Reading mutations in a minibinder against a Rieske domain protein

The target is a Rieske domain-containing protein from Sphingomonadales, and the sequence shown may be one domain of it.

Target sequence: MTNKPEDECVQTLCKVEDVPADEPLRVVLADDHAVSVYRWEGQFYCTDDLCSHGEASLSEGYLEGGQIFCPYHMGSFCISTGEPRAAPCSEPIRAYAVTERAGELLIER

Starting minibinder, 92 residues: NFLSKKEQEKIFKLPKISKNLSYFEEFEKEIANSKAPKEERAEMFANFQRLARKIGQLIVKASSLSEEQMEEILEKAIKFYAKKFGLEEYLQ

Predicted complex (target, then binder):
């Protein structure tokens, strides 16, 4: 029996210094799940990397106005909630709570 | 003024710009081939214009072009595509 009592535990995402001020950072988690990390107005955010509308990577897109624009068709999502904002995006994506500790960013899955 | 052919080749080989031009080309084909109603194609065109402007911003940062020069280039390009798509009434 190899159950882990910390299944809801915090994971290391990346170093704070690795997140550019003006573009997203793609991070692949241990289970091959890709996420996109953002710096916006002094805060950090994280969403799924895969756009729910298409197959494009949100980390290749554009961060503007608290939204991440997918480069495929320029639909967007709110970076804090994952809710769609600009068409053609219409289905939410998952957003993750981000915390900062000792120069590293952590997420709760 | 105009960028030389050598400068254009250098800029368009930059990874971020090259990748976004690929998205732009694919989006252009999708609008050109779309059978969707004109209003839906107009929404696609509005997003296409936004992408073009973002690519223009990347090019300005990587080149000797001024923002004013890029705006002239973008205006001509967007008018060209509006005519190609039959969407001239939807220009900004």
């Amino acid at each position: 029996m190899t159950n882990k009592p910390e299944d809801e535990c915090v994971q290391t995402l990346c170093k704070v210094e690795d997140v550019p001020a003006d573009e997203p950072l793609r991070v692949v988690l241990a289970d091959d799940h890709a996420v996109s990390v953002y710096r916006w107005e002094g805060q950090f955010y994280c969403t799924d990397d895969l756009c729910s509308h298409g197959e494009a990577s949100l980390s290749e897109g554009y961060l503007e106005g608290g939204q991440i624009f997918c480069p495929y068709h320029m639909g967007s999502f709110c970076i804090s909630t994952g809710e769609p904002r600009a068409a053609p995006c219409s289905e939410p994506i998952r957003a993750y709570a981000v915390t900062e500790r000792a120069g590293e960013l952590l997420i709760e899955r | 003024n105009f960028l030389s052919k050598k400068e254009q080749e250098k800029i368009f080989k930059l990874p971020k710009i090259s990748k976004n031009l690929s998205y732009f080309e694919e989006f252009e084909k999708e609008i050109a081939n779309s059978k969707a109603p004109k209003e839906e194609r107009a929404e696609m065109f509005a997003n296409f214009q936004r992408l073009a402007r973002k690519i223009g911003q990347l090019i300005v940062k990587a080149s000797s072009l001024s923002e004013e020069q890029m705006e002239e280039i973008l205006e001509k390009a967007i008018k060209f595509y509006a005519k190609k798509f039959g969407l001239e009434e939807y220009l900004q």

The site includes the target's helical E60, its strand residues Y62, E64, F69 and M74, and its loop residues G61, P71, Y72, H73 and A87. Binder helices 2 and 3 face this surface. All structures and binding effects here are computed, not measured. Each mutant is built on and compared with the baseline, the best design so far, and every mutation is in the binder.

What does I78M, in helix 4, do to the starting design?

Prediction: It ranks better and becomes the baseline. Neither isoleucine nor methionine keeps a steady contact with the target here, so the interface contacts do not explain the gain.

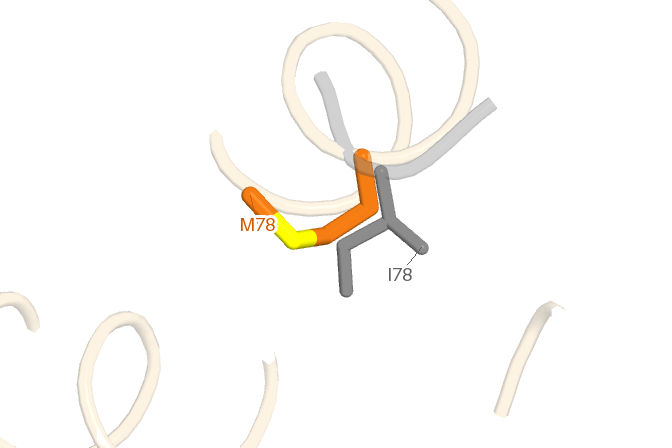
I78M, with the old side chain gray and the new one orange; target residues, blue in other close-ups, are too distant to be drawn. The close-ups each come from a single predicted structure, whose polar contacts are dashed; the text follows the consensus of the predictions, so the two can differ.

How does F27Y+E30I+L51F fare?

Prediction: The calculation strongly disfavors it. In the baseline, binder F27 and E30 rest against target H73, E30 hydrogen-bonds to target Y72 and H73, and binder L51 lies against target Y62 and M74. The mutant cannot be placed reliably. Lost hydrogen bonds or crowding by larger side chains could be responsible.

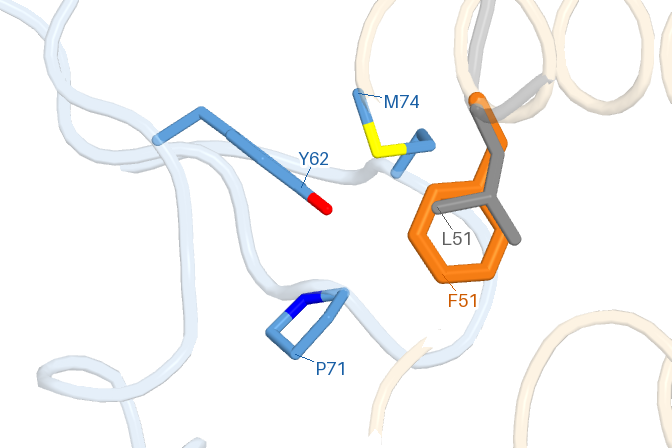
L51F laid onto the baseline pose, beside target Y62, P71 and M74.

What follows from K54F, in helix 3?

Prediction: The ranking is about the same, and the baseline stays. Lysine packs against target Y62 and forms a salt bridge with target E64, whereas phenylalanine lies against target G61 and Y62. Binder K16 and N20 also lose hydrogen bonds. The ring's packing may roughly offset the lost polar contacts.

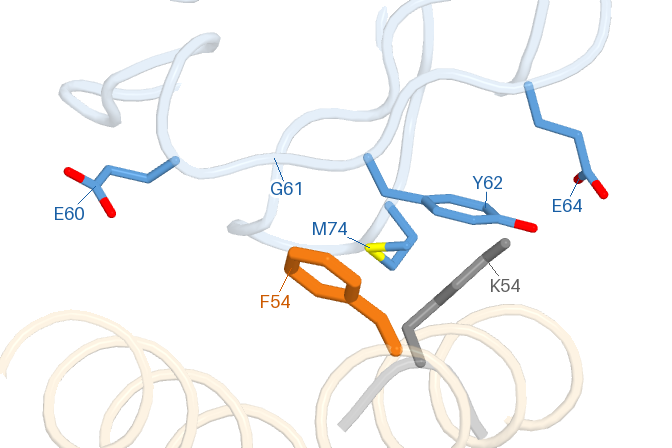
K54F among target E60, G61, Y62, E64 and M74.

Where does E30Y+R50V rank?

Prediction: It comes out roughly level and is not kept. Tyrosine retains packing against target H73 without glutamate's hydrogen bonds. Arginine contacts target F69 and M74, while valine contacts target E64 and M74. The binder shifts, bringing its F27 against target M74 and its N47 against target F69, which may compensate for the losses.

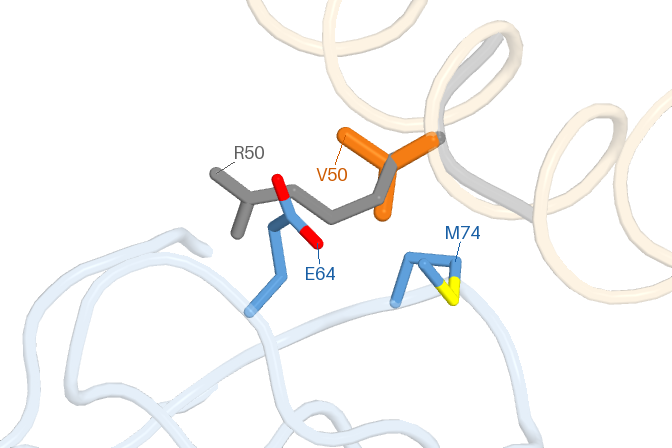
R50V near target E64 and M74, with the old binder laid onto the new pose.

What is the effect of Q57R, in helix 3?

Prediction: This mutant ranks far worse. The glutamine has no lasting target contact, and with arginine no dependable binding pose emerges. The contacts leave the drop unexplained.

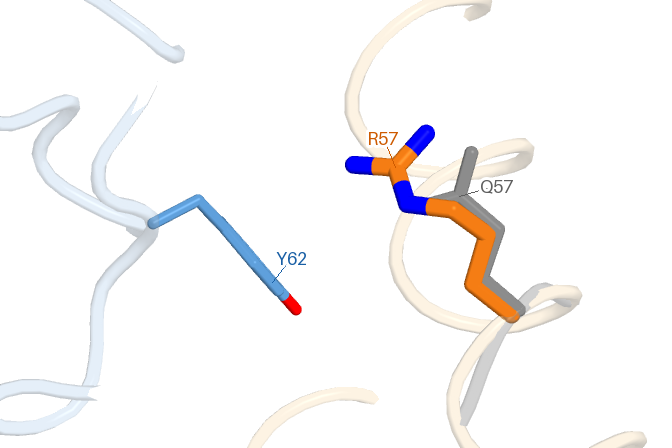
Q57R laid onto the baseline pose, near target Y62.

How does the calculation treat N47G+V60I, both in helix 3?

Prediction: The pair is heavily disfavored, and its placement is uncertain. Binder N47 hydrogen-bonds to the backbone of target H73 and A87 and packs against target M74, while binder V60 has no steady partner. Glycine has no amide side chain to make those bonds, so it is the likelier cause, though this pair alone cannot show that.

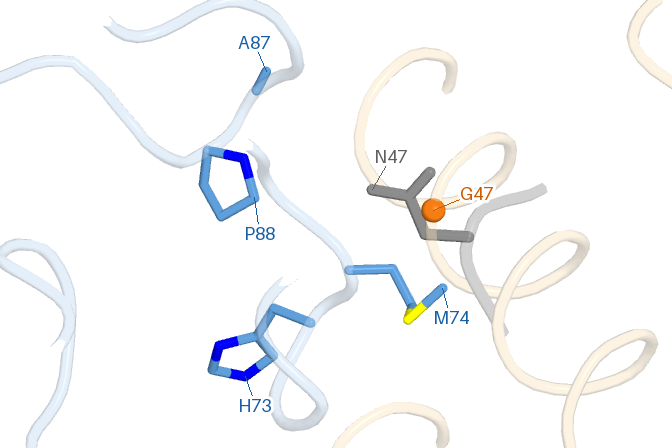
N47G beside target H73, M74, A87 and P88.

What happens with K19L+E26D+L51F?

Prediction: It ranks far worse, with no trustworthy pose. In the baseline, binder K19 grazes target E60, binder E26 packs against and hydrogen-bonds to target Y72, and binder L51 meets target Y62 and M74. Aspartate may be too short, or phenylalanine too bulky. Both mutants containing L51F fall sharply, but neither isolates it.

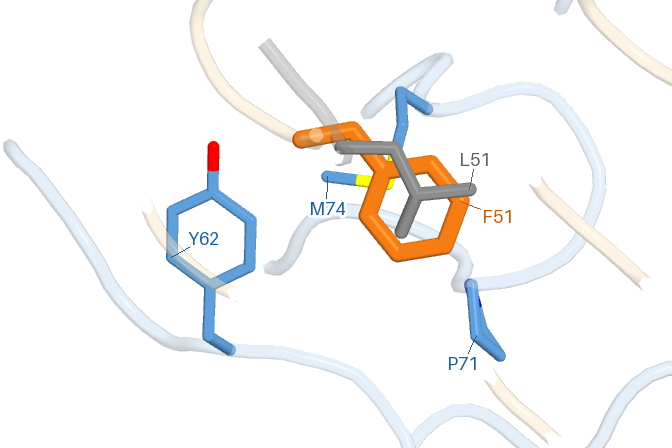
L51F with target Y62, P71 and M74.

What does N47G do by itself?

Prediction: It is strongly disfavored. Glycine only brushes target H73 and M74, and asparagine's hydrogen bonds to the backbone of target H73 and A87 are gone. Binder R50 picks up bonds to the backbone of target M74 and A87 without rescuing the ranking. N47G thus suffices for a large drop, probably because the short amide anchors helix 3 to two target loops.

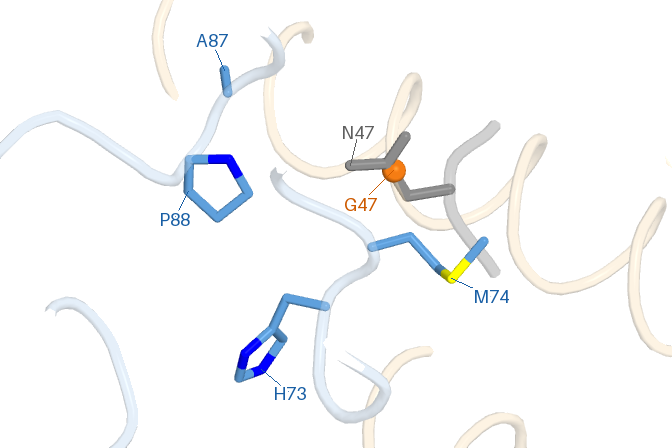
N47G facing target H73, M74, A87 and P88.

How does S18K+K54F+Q57R compare with the baseline?

Prediction: The calculation favors it, and all three mutations join I78M in the baseline. Binder position 18, in helix 2, has no steady contact before or after. Binder F54 gives up lysine's salt bridge to target E64 and packs against target G61 and Y62. The new R57 lightly touches that tyrosine, and binder R50 gains packing against it as binder N20 and L51 lose their contacts there. K54F alone is neutral and Q57R alone is far worse, so the gain seems to depend on context. S18K may contribute, but no single mutation can take the credit.

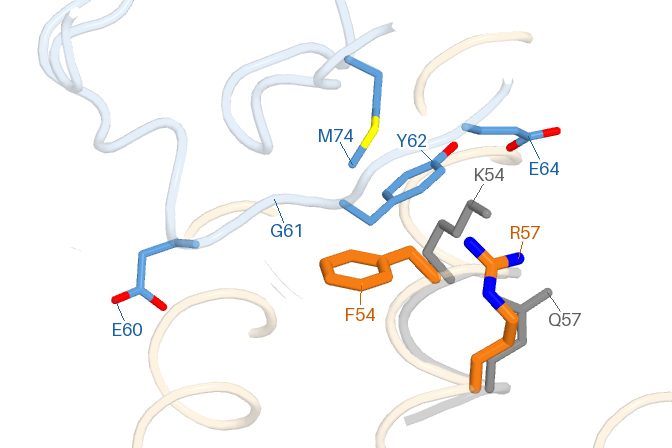
K54F+Q57R with target E60, G61, Y62, E64 and M74.

What comes of Y23K+N47L+R50V?

Prediction: The ranking is far worse, and the binder's position is unresolved. In the baseline, binder Y23 lies against target A56, P71 and Y72, and binder R50 against target Y62, F69 and M74. Leucine cannot reproduce the hydrogen bonds of binder N47, which fits the N47G result, but losing the ring or the long arginine could matter too.

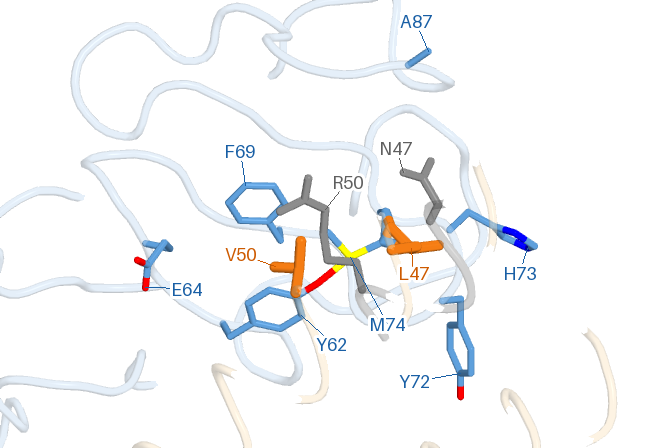
N47L+R50V with target Y62, E64, F69, Y72, H73, M74 and A87.

How does helix 2 respond to Y23F+F27D?

Prediction: This pair is disfavored by a wide margin and yields no reliable pose. Y23F removes only a hydroxyl from the ring that meets target A56, P71 and Y72. F27D replaces the ring against target H73 with a small charged group. The latter is the larger chemical change, though their effects are not separated.

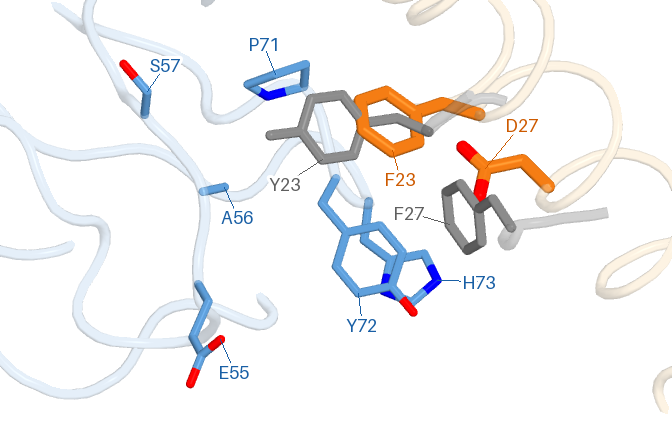
Y23F+F27D near target A56, P71, Y72 and H73.

What does F54M change?

Prediction: It ranks worse. Phenylalanine covers target G61 and Y62, while methionine reaches only Y62. Binder N20 and L51 regain contact with that tyrosine, but binder R50 loses it, and binder E26 loses its hydrogen bond to target Y72. In this baseline, a flat ring may cover the glycine's exposed backbone better than a flexible chain does.

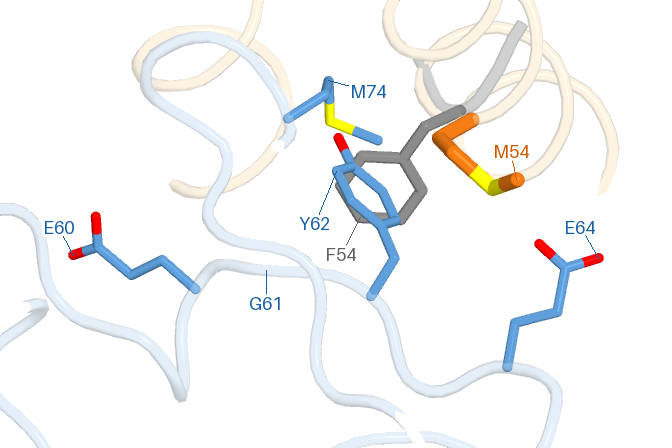
F54M among target E60, G61, Y62, E64 and M74.

Where does E30A leave the design?

Prediction: It falls far below the baseline. Glutamate hydrogen-bonds to target H73, and the alanine mutant cannot be positioned with confidence. A methyl group has neither the reach nor the polarity for that bond, which plausibly accounts for the drop.

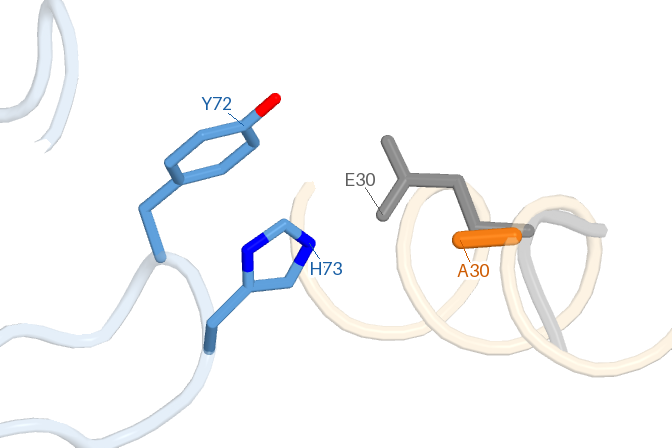
E30A laid onto the baseline pose, beside target Y72 and H73.

What is the outcome of F27S+N47I+F54Q?

Prediction: The calculation heavily disfavors it and finds no convincing pose. The mutations remove the ring against target H73, the amide bonded to the backbone of target H73 and A87, and the ring over target G61 and Y62. Any of these losses could contribute.

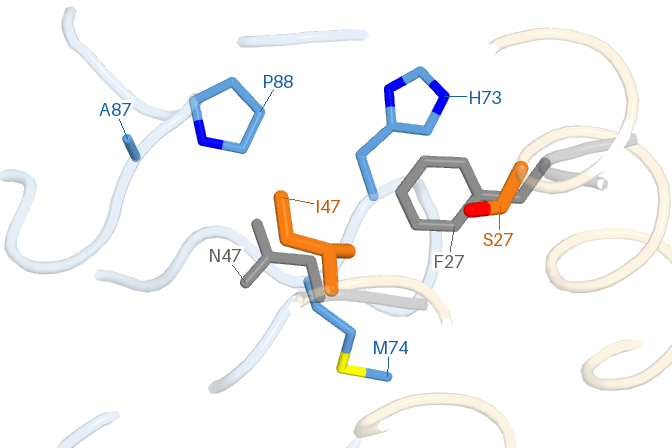
F27S+N47I laid onto the baseline pose, with target H73, M74, A87 and P88.

How does F27W rank?

Prediction: It ranks far worse. Phenylalanine packs against target H73, whereas tryptophan leaves the pose uncertain. Being aromatic is apparently not enough, and the larger double ring may not fit.

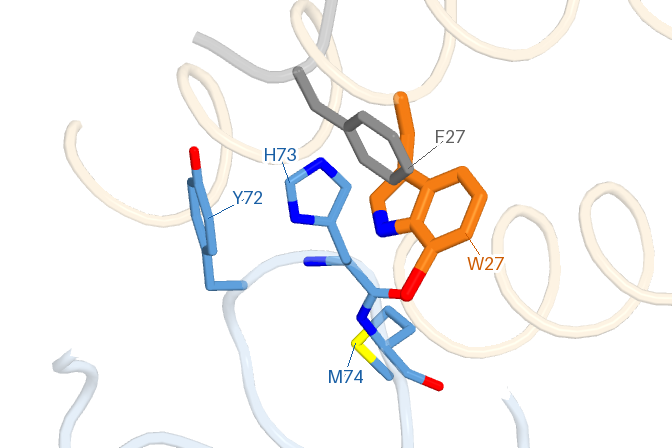
F27W beside target Y72, H73 and M74.

What does the calculation make of E30S?

Prediction: It is disfavored, though less severely than E30A. Serine just grazes target H73 and lacks glutamate's hydrogen bond to it. Reach may matter here, since the long tyrosine in E30Y+R50V keeps packing against that histidine and that mutant holds level.

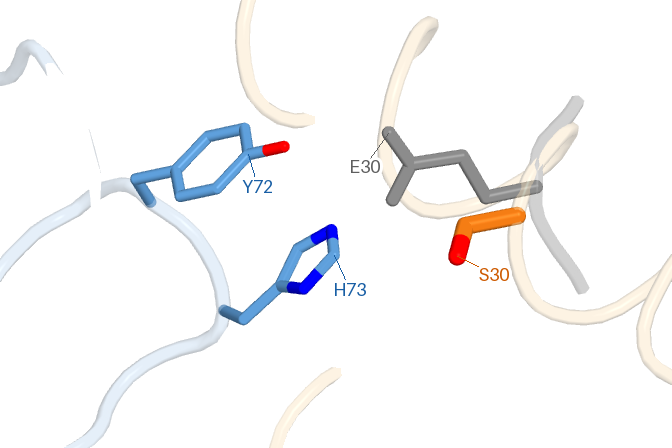
E30S beside target Y72 and H73.

How does Q8M+N20L fare?

Prediction: It ranks better, and both mutations enter the baseline. Binder position 8, in helix 1, has no steady target contact with either side chain. In helix 2, asparagine's hydrogen bond to the backbone of target E60 gives way to leucine's light contact with target E60 and P71. Binder K19 gains a salt bridge with target E60 and binder E26 packs against target Y72, while binder Y23 leaves target A56. Helix 2 may sit more favorably, but neither mutation is tested alone.

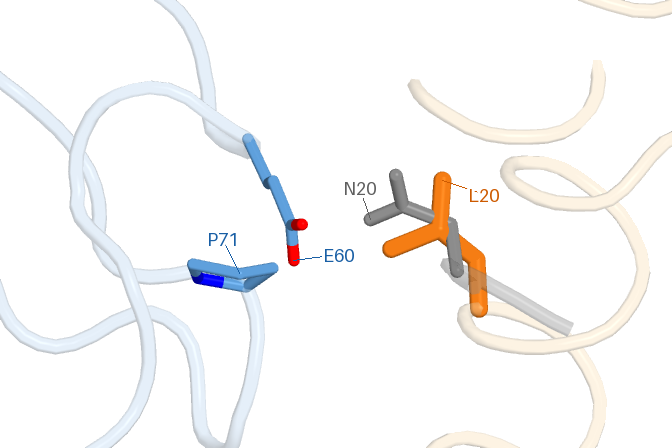
N20L near target E60 and P71.

What results from Y23R+F54M+R57K?

Prediction: It is strongly disfavored, and the baseline stands. Binder Y23 packs against target P71 and Y72, whereas arginine keeps only Y72 and bonds to its backbone. Methionine trades phenylalanine's contact with target G61 for target F69. Lysine packs against target Y62, which R57 only brushes, and forms a salt bridge with target E64. Meanwhile binder K16 lets go of target E60, and binder E26 of target Y72. The new polar contacts apparently fail to repay these losses.

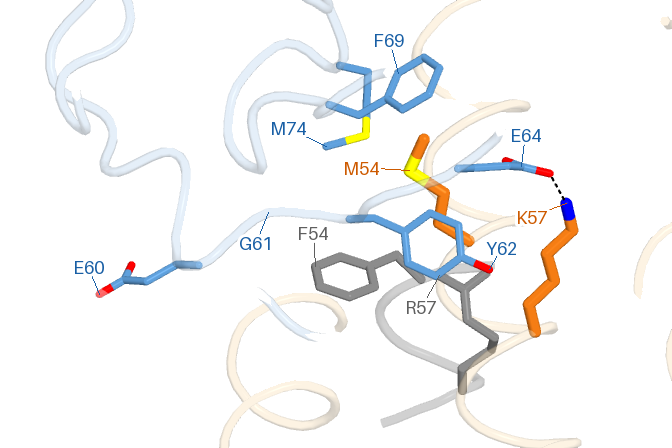
F54M+R57K with target E60, G61, Y62, E64, F69 and M74.

The best design overall carries Q8M+S18K+N20L+K54F+Q57R+I78M. It ranks far better than the start, and its predicted interface is confident.

Final sequence: NFLSKKEMEKIFKLPKIKKLLSYFEEFEKEIANSKAPKEERAEMFANFQRLARFIGRLIVKASSLSEEQMEEILEKAMKFYAKKFGLEEYLQ

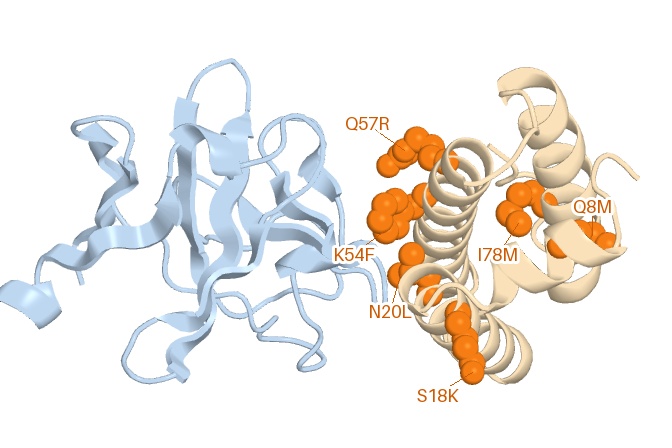
The whole final complex, with the target pale blue, the binder pale orange and the side chains that differ from the start as orange spheres.

Against this target, the predictions favor a binder that surrounds target H73, with phenylalanine at binder position 27, a long side chain such as glutamate at 30, and asparagine at 47 to bond with the target backbone. Single mutations give the clearest support for these choices. Along helix 2, the favored design also keeps Y23 against target P71 and Y72, E26 bonded to target Y72, and K16 and K19 at target E60, although none of these is tested alone.

On helix 3, the favored arrangement puts phenylalanine at 54 over target G61, Y62 and M74, and leucine at 51 against target M74. Binder R50 spans target Y62, F69 and M74 and forms a salt bridge with target E64, while binder K61 pairs with target D22.

The predictions disfavor glycine at binder position 47, alanine or serine at 30, tryptophan at 27, and methionine in place of phenylalanine at 54. Arginine at 57 is strongly disfavored alone and is favored only in the company of S18K+K54F, so those mutations are best carried together.